Shaping a nanobody interface against PqqD

A binder at this site must cover nonpolar side chains spread across strands and helices while satisfying the backbone groups and charged residues among them. The target is coenzyme PQQ synthesis protein D (PqqD) from Bacillota, possibly one domain of it, and the binder is a nanobody. All structures and binding effects described here are computed, not measured.

Target sequence: MKIKEGYLVREIADCYIVVPVGERVIEFKGIMTLNDTGNFIWRCLTEDISYNQLLTSILDEYEIDEVTAKADLDDFIQSARESGVLEE

Starting nanobody: QVQLQESGGGLVQAGGSLRLSCAASGRTSSIAIMGWFRQAPGTEREFVAAIVRANGETYYADSVKGRFTISIDKAKNTVYLQMNSLKPEDTAVYYCAALVLEGLLSQFSYWGQGTQVTVSS

Co-folded model of the target and the binder:
Amino acid sequence: MKIKEGYLVREIADCYIVVPVGERVIEFKGIMTLNDTGNFIWRCLTEDISYNQLLTSILDEYEIDEVTAKADLDDFIQSARESGVLEE
Amino acid sequence: QVQLQESGGGLVQAGGSLRLSCAASGRTSSIAIMGWFRQAPGTEREFVAAIVRANGETYYADSVKGRFTISIDKAKNTVYLQMNSLKPEDTAVYYCAALVLEGLLSQFSYWGQGTQVTVSS
Repeated sequence: MKIKEGYLVREIADCYIVVPVGERVIEFKGIMTLNDTGNFIWRCLTEDISYNQLLTSILDEYEIDEVTAKADLDDFIQSARESGVLEE
Repeated sequence: QVQLQESGGGLVQAGGSLRLSCAASGRTSSIAIMGWFRQAPGTEREFVAAIVRANGETYYADSVKGRFTISIDKAKNTVYLQMNSLKPEDTAVYYCAALVLEGLLSQFSYWGQGTQVTVSS
């Protein structure tokens, strides 16, 4: 799975703003925000990565338990599907 | 929770101006972006303008650039849409929207009831 091309991430104040670019600009429906953890997951998804590899990367980066990491990852993936930004 | 209330819609002749207001209440400190969308009969809701609360950065649909201006009064938690040089094609229900910082990935999730703008030729 990976993030579709055509998005720019800008760091503004205490969050990251995802802005559609190129052919996606027309719809601005895809404007979104990421928190720090969301930005980390987004960066991992700039290249194709499996669920288990991504979960391992989260557990290596953060001091959180596996149950919490799975919940966060599942929430991110669901939101990314609903937003239409995810290629699987 | 966030509640949004629009005002300022109405009937105006082509070439005229209107200013829409949207007051936010509730957990307004969590709002990252406020914006305006519109929907004409038989069409999908389309993006009009957005403003980033933290730094005032603005985004506009191409169809309204140079005619519409979004602004914010942080103290009142109120966003404005100044609409100049109105065209009949601008006729729609205008919705205020808020993007709240919640979780890892957030979209516009709070919506006002809408205010009608009608531009007569």

Numbering is sequential along each chain rather than by an antibody scheme. Mutated residues always belong to the nanobody, and their contact partners to PqqD. Each round modifies the parent sequence, meaning the best design so far.

1. L99G, L105Y and S106T alter CDR3, where L99 lies against target M32 and T33, L105 against M32, L34, F76, S79 and A80, and S106 pairs backbones with T33. Per the model, the set probably impairs recognition severely. No reliable pose emerges. Glycine may leave a cavity, or tyrosine crowd its site.

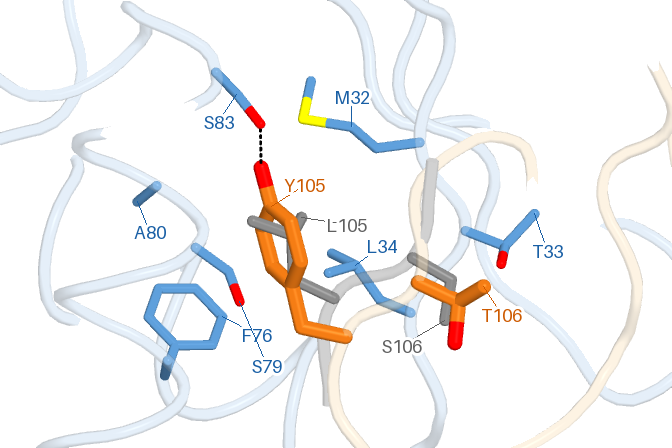
L105Y and S106T near target M32, T33, L34 and F76, with old side chains gray, new ones orange and target residues blue. Only one of the repeated predictions is pictured each time, with dashes for its possible hydrogen bonds; the discussion ignores those that don't recur across predictions.

2. E57W and Y59K in CDR2 accompany L99F. E57 forms a salt bridge with target R10, Y59 covers V19, F28 and I31, and L99 meets M32 and T33. The computed call is that binding is sharply down. The complex cannot be placed confidently, perhaps because a charge pair and an aromatic contact are removed together.

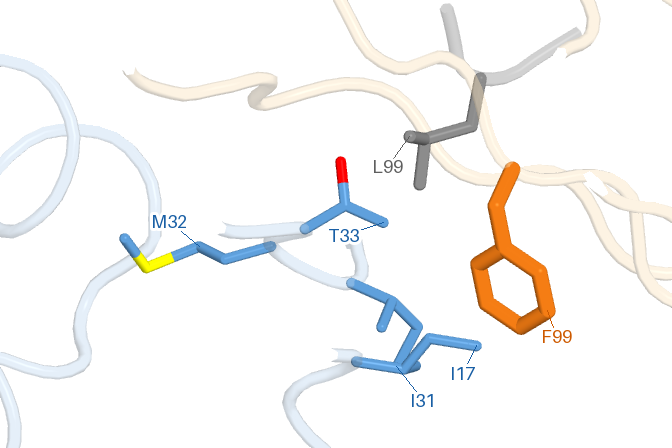
L99F beside target I17, I31, M32 and T33.

3. L104P replaces a CDR3 leucine that touches target T37, G38, D72 and F76 and hydrogen-bonds to the N35 backbone. Against the parent sequence, predicted binding is essentially unchanged. Proline keeps the backbone bond and rests on helical D72, D75 and F76. Binder L105 gains a backbone hydrogen bond to S79, while V52 loses I17. These changes may offset each other, and the parent stays.

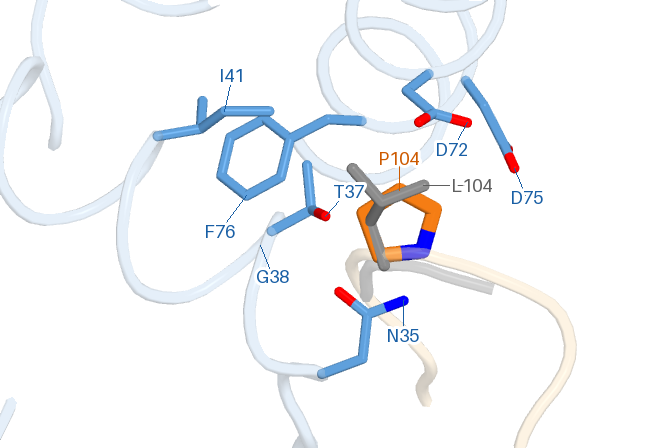
L104P among target N35, D72, D75 and F76.

4. E57H, L101E and L105T change the partner of target R10, a CDR3 leucine lying on C15 and T33, and the leucine between M32 and F76. The model indicates greatly impaired recognition. It finds no dependable pose, plausibly because polar groups replace both leucines and the acid facing R10 disappears.

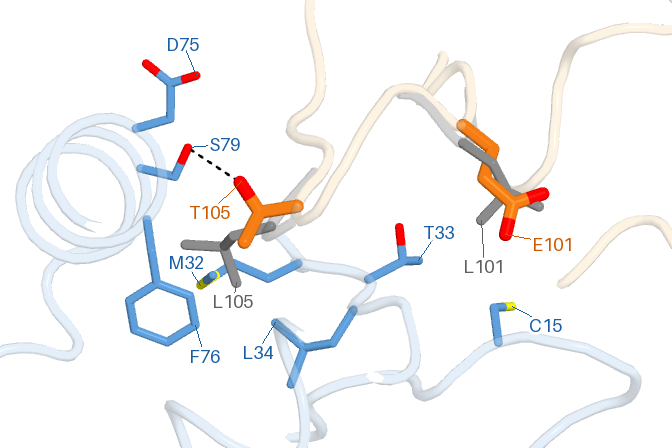
L105T and L101E near target C15, T33, L34 and F76.

5. Y59Q and L105I replace the ring covering target V19, F28 and I31 and the leucine reaching from M32 and L34 to the F76 helix. The prediction is that binding falls steeply. The pose is uncertain. Lost aromatic surface, a differently branched side chain, or both could be responsible.

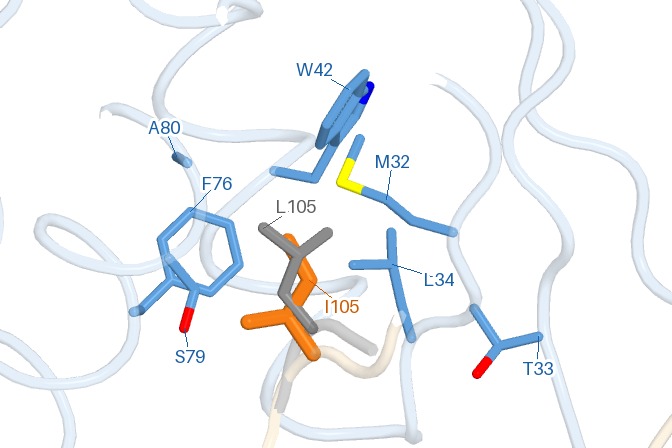
L105I with target M32, L34, F76 and A80.

6. V52I in CDR2 joins L99I and L104P. V52 touches target I17, L99 meets M32 and T33, and L104 lies by N35, T37, G38, D72 and F76. Relative to the parent, the variant is predicted to bind better. I52 reaches I12 as well as I17, I99 trades M32 for I31, and P104 sits as in round 3. Binder I33 also gains T33, and Y59 hydrogen-bonds to R10. Since proline alone is neutral, the isoleucines may fit the strand surface better, alone or in concert with it. All three mutations carry forward.

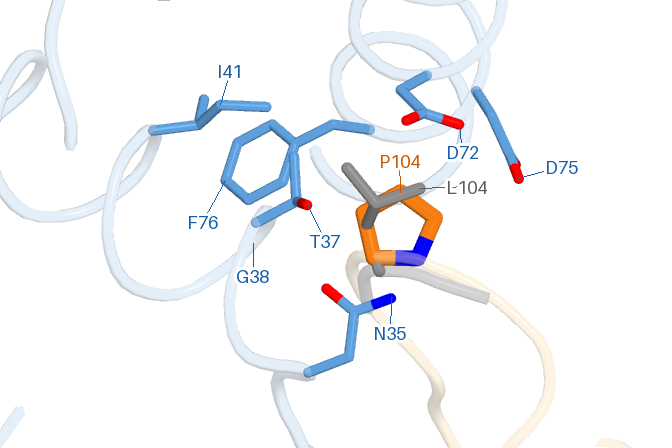
L104P against target N35, D72, D75 and F76.

7. N55M, L105T and S106R affect a CDR2 contact with target I12, the leucine beside F76 and S79, and the backbone partner of T33. According to the model, recognition probably suffers badly. No convincing pose remains. Threonine may underfill the leucine's site, though arginine's bulk or the methionine could also matter.

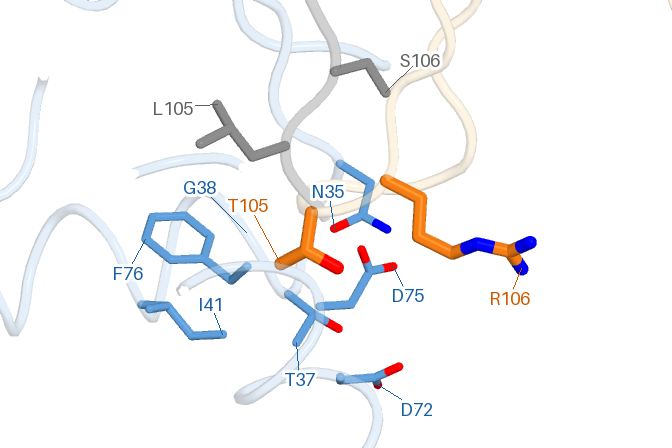
L105T and S106R, with the variant laid onto the earlier design's pose and target N35, D72, D75 and F76 drawn.

8. I52P, I99H and P104L replace residues contacting target I12 and I17, I31 and T33, and N35 and the D72–F76 stretch, respectively. Computed binding is far down. The arrangement is unresolved. Leucine at 104 is tolerated in the starting design, so suspicion falls on proline distorting CDR2 or histidine meeting nonpolar surface.

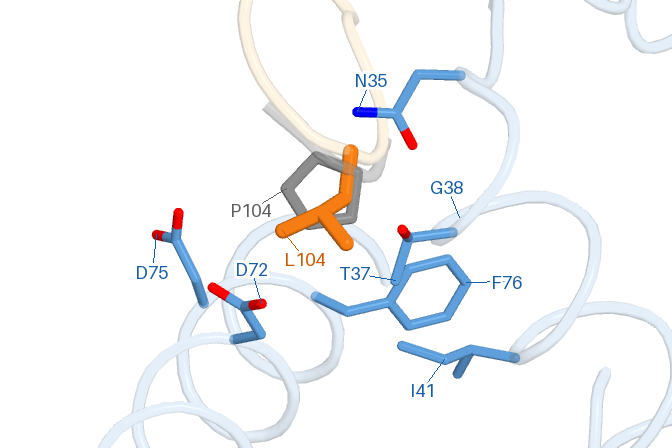
P104L beside target N35, T37, G38 and F76.

9. N55G, L101F and L105I alter contacts with target I12, with C15 and T33, and with the site around F76. The result is predicted to be a poorer binder than the parent. G55 only grazes A13, F101 retains just C15, and I105 holds M32, L34 and F76 but loses S79 and A80. Binder P104 also loses D75. Thinner packing is the likely cost.

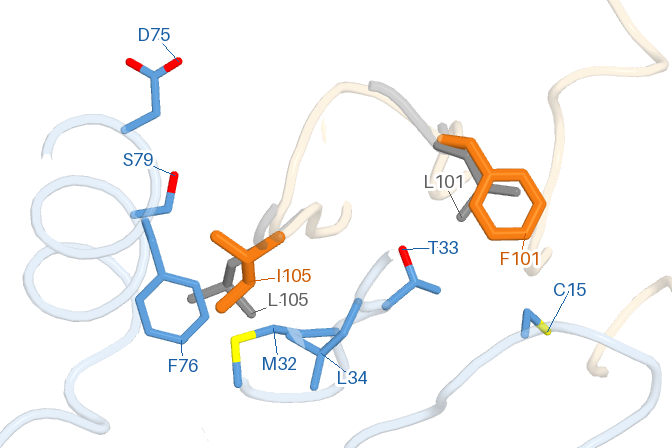
L105I and L101F near target C15, M32, L34 and F76.

10. A32R lengthens a CDR1 residue that only brushes target T33. Per the model, it probably enhances recognition. Arginine forms a salt bridge with loop residue D14 and lies against C15, although binder N55 loses I12. Its reach and positive charge appear to recruit an acid that alanine cannot. R32 enters the parent sequence.

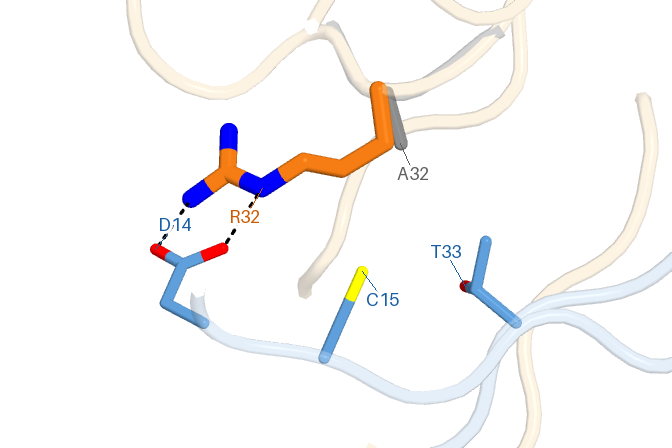
A32R with target D14, C15 and T33.

11. I99M, P104L and F108Y modify CDR3, where I99 touches target I31 and T33, P104 meets N35, D72, D75 and F76, and F108 rests on I31. Here the predicted call is a steep drop in binding. M99 adds M32, L104 recovers its original contacts, and Y108 shifts to G30, which binder F37 also reaches. Binder I33 loses T33, and L105 its hydrogen bond to S79. The loop may be seated less well, but these contacts hardly explain so large a decline.

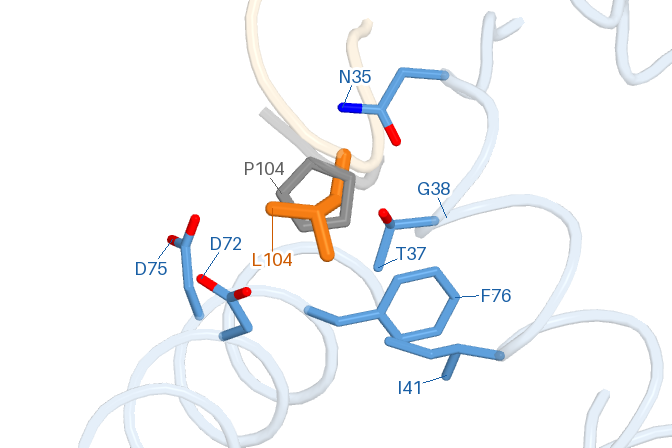
P104L among target N35, T37, G38, D72 and F76.

12. V100A and S106N change a CDR3 valine without a stable target contact and the serine paired with the T33 backbone. Compared with the parent, the pair is expected to give a better binder. A100 merely skims T33, while N106 keeps the backbone pairing and adds a hydrogen bond to T33. The amide is a plausible cause, though neither mutation is tested alone. Both are retained.

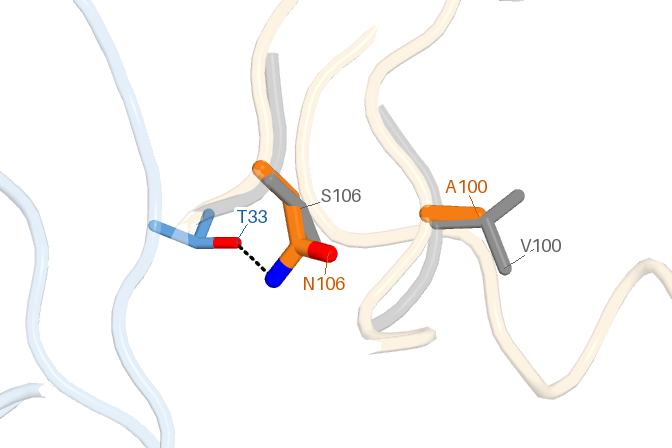
S106N and V100A beside target T33.

13. R32A shortens the residue that pairs with target D14 and lies on C15. The model suggests that recognition is greatly impaired. Alanine makes only slight contact with T33; binder L101 also loses N35, and L105 its hydrogen bond to S79. With round 10, this isolates arginine's contribution, probably made through charge pairing and packing.

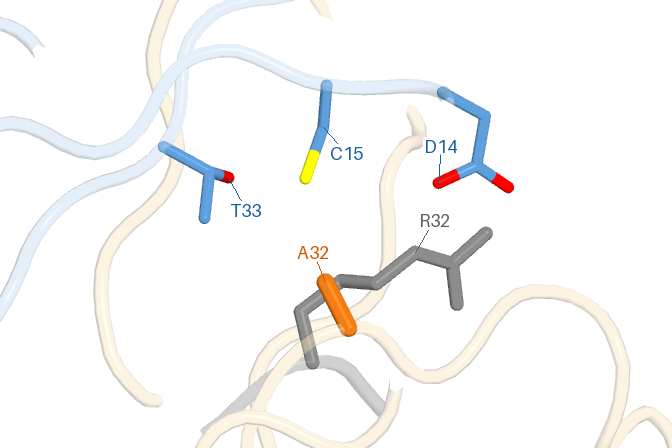
R32A near target D14, C15 and T33.

14. I99L, P104A and L105M alter the contacts with target I31 and T33, with N35 and D72–F76, and with the site around L34 and F76. Binding, as computed, is down. L99 exchanges I31 for M32, and A104 keeps only its N35 backbone bond. M105 reaches W42 but loses M32 and the S79 hydrogen bond, while binder F108 gains G30. Reduced packing against the helix may outweigh these gains.

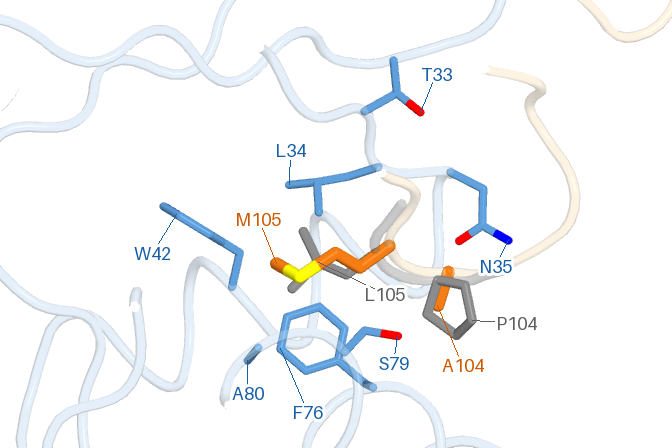
L105M and P104A near target L34, N35, W42 and F76.

15. I52F, P104L and L105I replace the isoleucine on target I12 and I17 and the adjacent residues flanking F76. Against the parent sequence, the variant is predicted to bind less well. F52 adds I31, and L104 spreads over N35, T37 and G38 while leaving D75. I105 again loses S79 and A80, suggesting that its branching suits this site less well than leucine's.

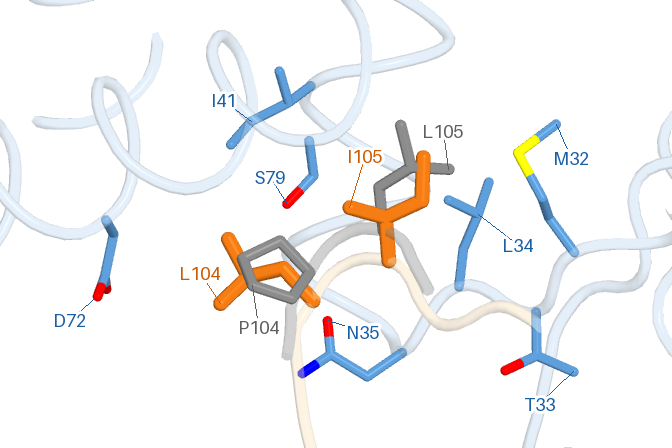
P104L and L105I with target M32, L34, N35, D72 and S79.

16. A100L enlarges a residue at the margin of target T33. Per the model, it probably leaves recognition intact. Leucine makes equally little contact, so its extra bulk presumably goes unused. The parent keeps alanine.

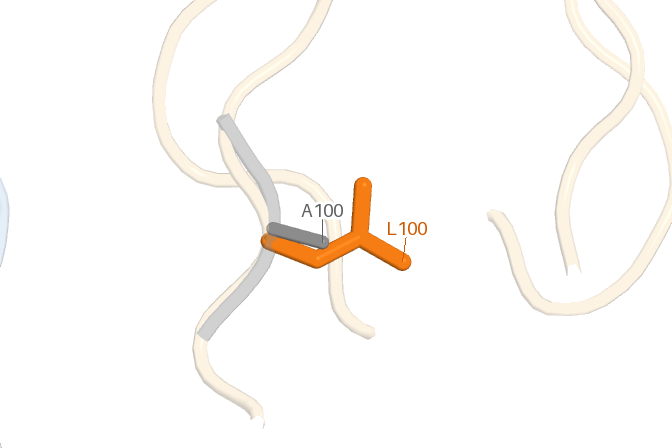
A100L, with no target residue close enough to be drawn.

17. R32Y and N106V replace the arginine on target D14 and C15 and the asparagine bonded to T33. The modelled call is that binding is sharply down. No trustworthy pose is found. Tyrosine cannot form the salt bridge, and valine cannot hydrogen-bond through its side chain.

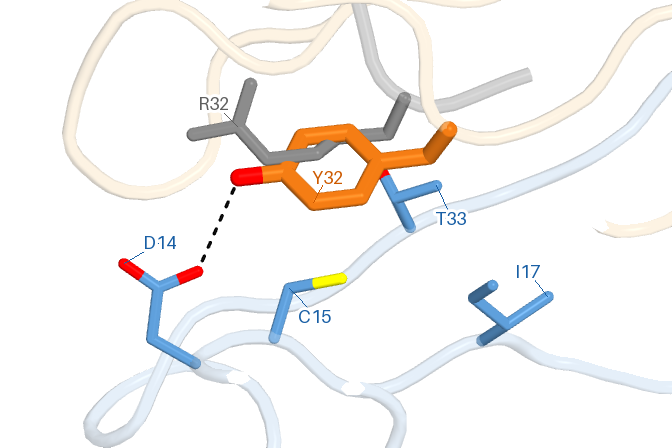
R32Y beside target D14, C15, I17 and T33.

The best design is that of round 12, which carries A32R, V52I, L99I, V100A, L104P and S106N. Its interface is modelled confidently, and it is predicted to bind far better than the starting nanobody.

Final nanobody: QVQLQESGGGLVQAGGSLRLSCAASGRTSSIRIMGWFRQAPGTEREFVAAIIRANGETYYADSVKGRFTISIDKAKNTVYLQMNSLKPEDTAVYYCAAIALEGPLNQFSYWGQGTQVTVSS

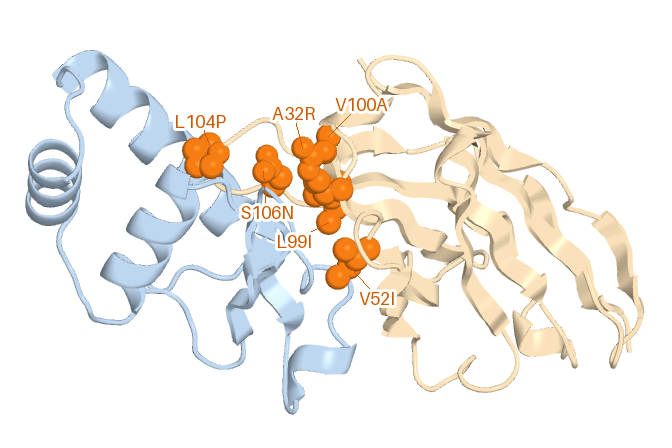
The final complex, with PqqD pale blue, the nanobody pale orange and side chains that differ from the start shown as orange spheres.

For this target, the predictions favor arginine at binder position 32, facing target D14, as the best-isolated gain. They favor CDR3 backbone bonds to target T33 and N35, with asparagine at 106 adding a polar contact and proline at 104 resting on the helix. Leucine at 105 bridges target M32 and L34 to F76, S79 and A80; every variant replacing it fares worse, although each has other mutations too. The rest of the favored surface, also judged only in combinations, comprises isoleucines at 52 and 99, leucine at 101, tyrosine at 59 and glutamate at 57 opposite target R10. Position 100 appears permissive. The predictions argue against removing either salt bridge, placing polar residues at the nonpolar contacts, or assuming that a larger side chain fits better because it touches more of the target.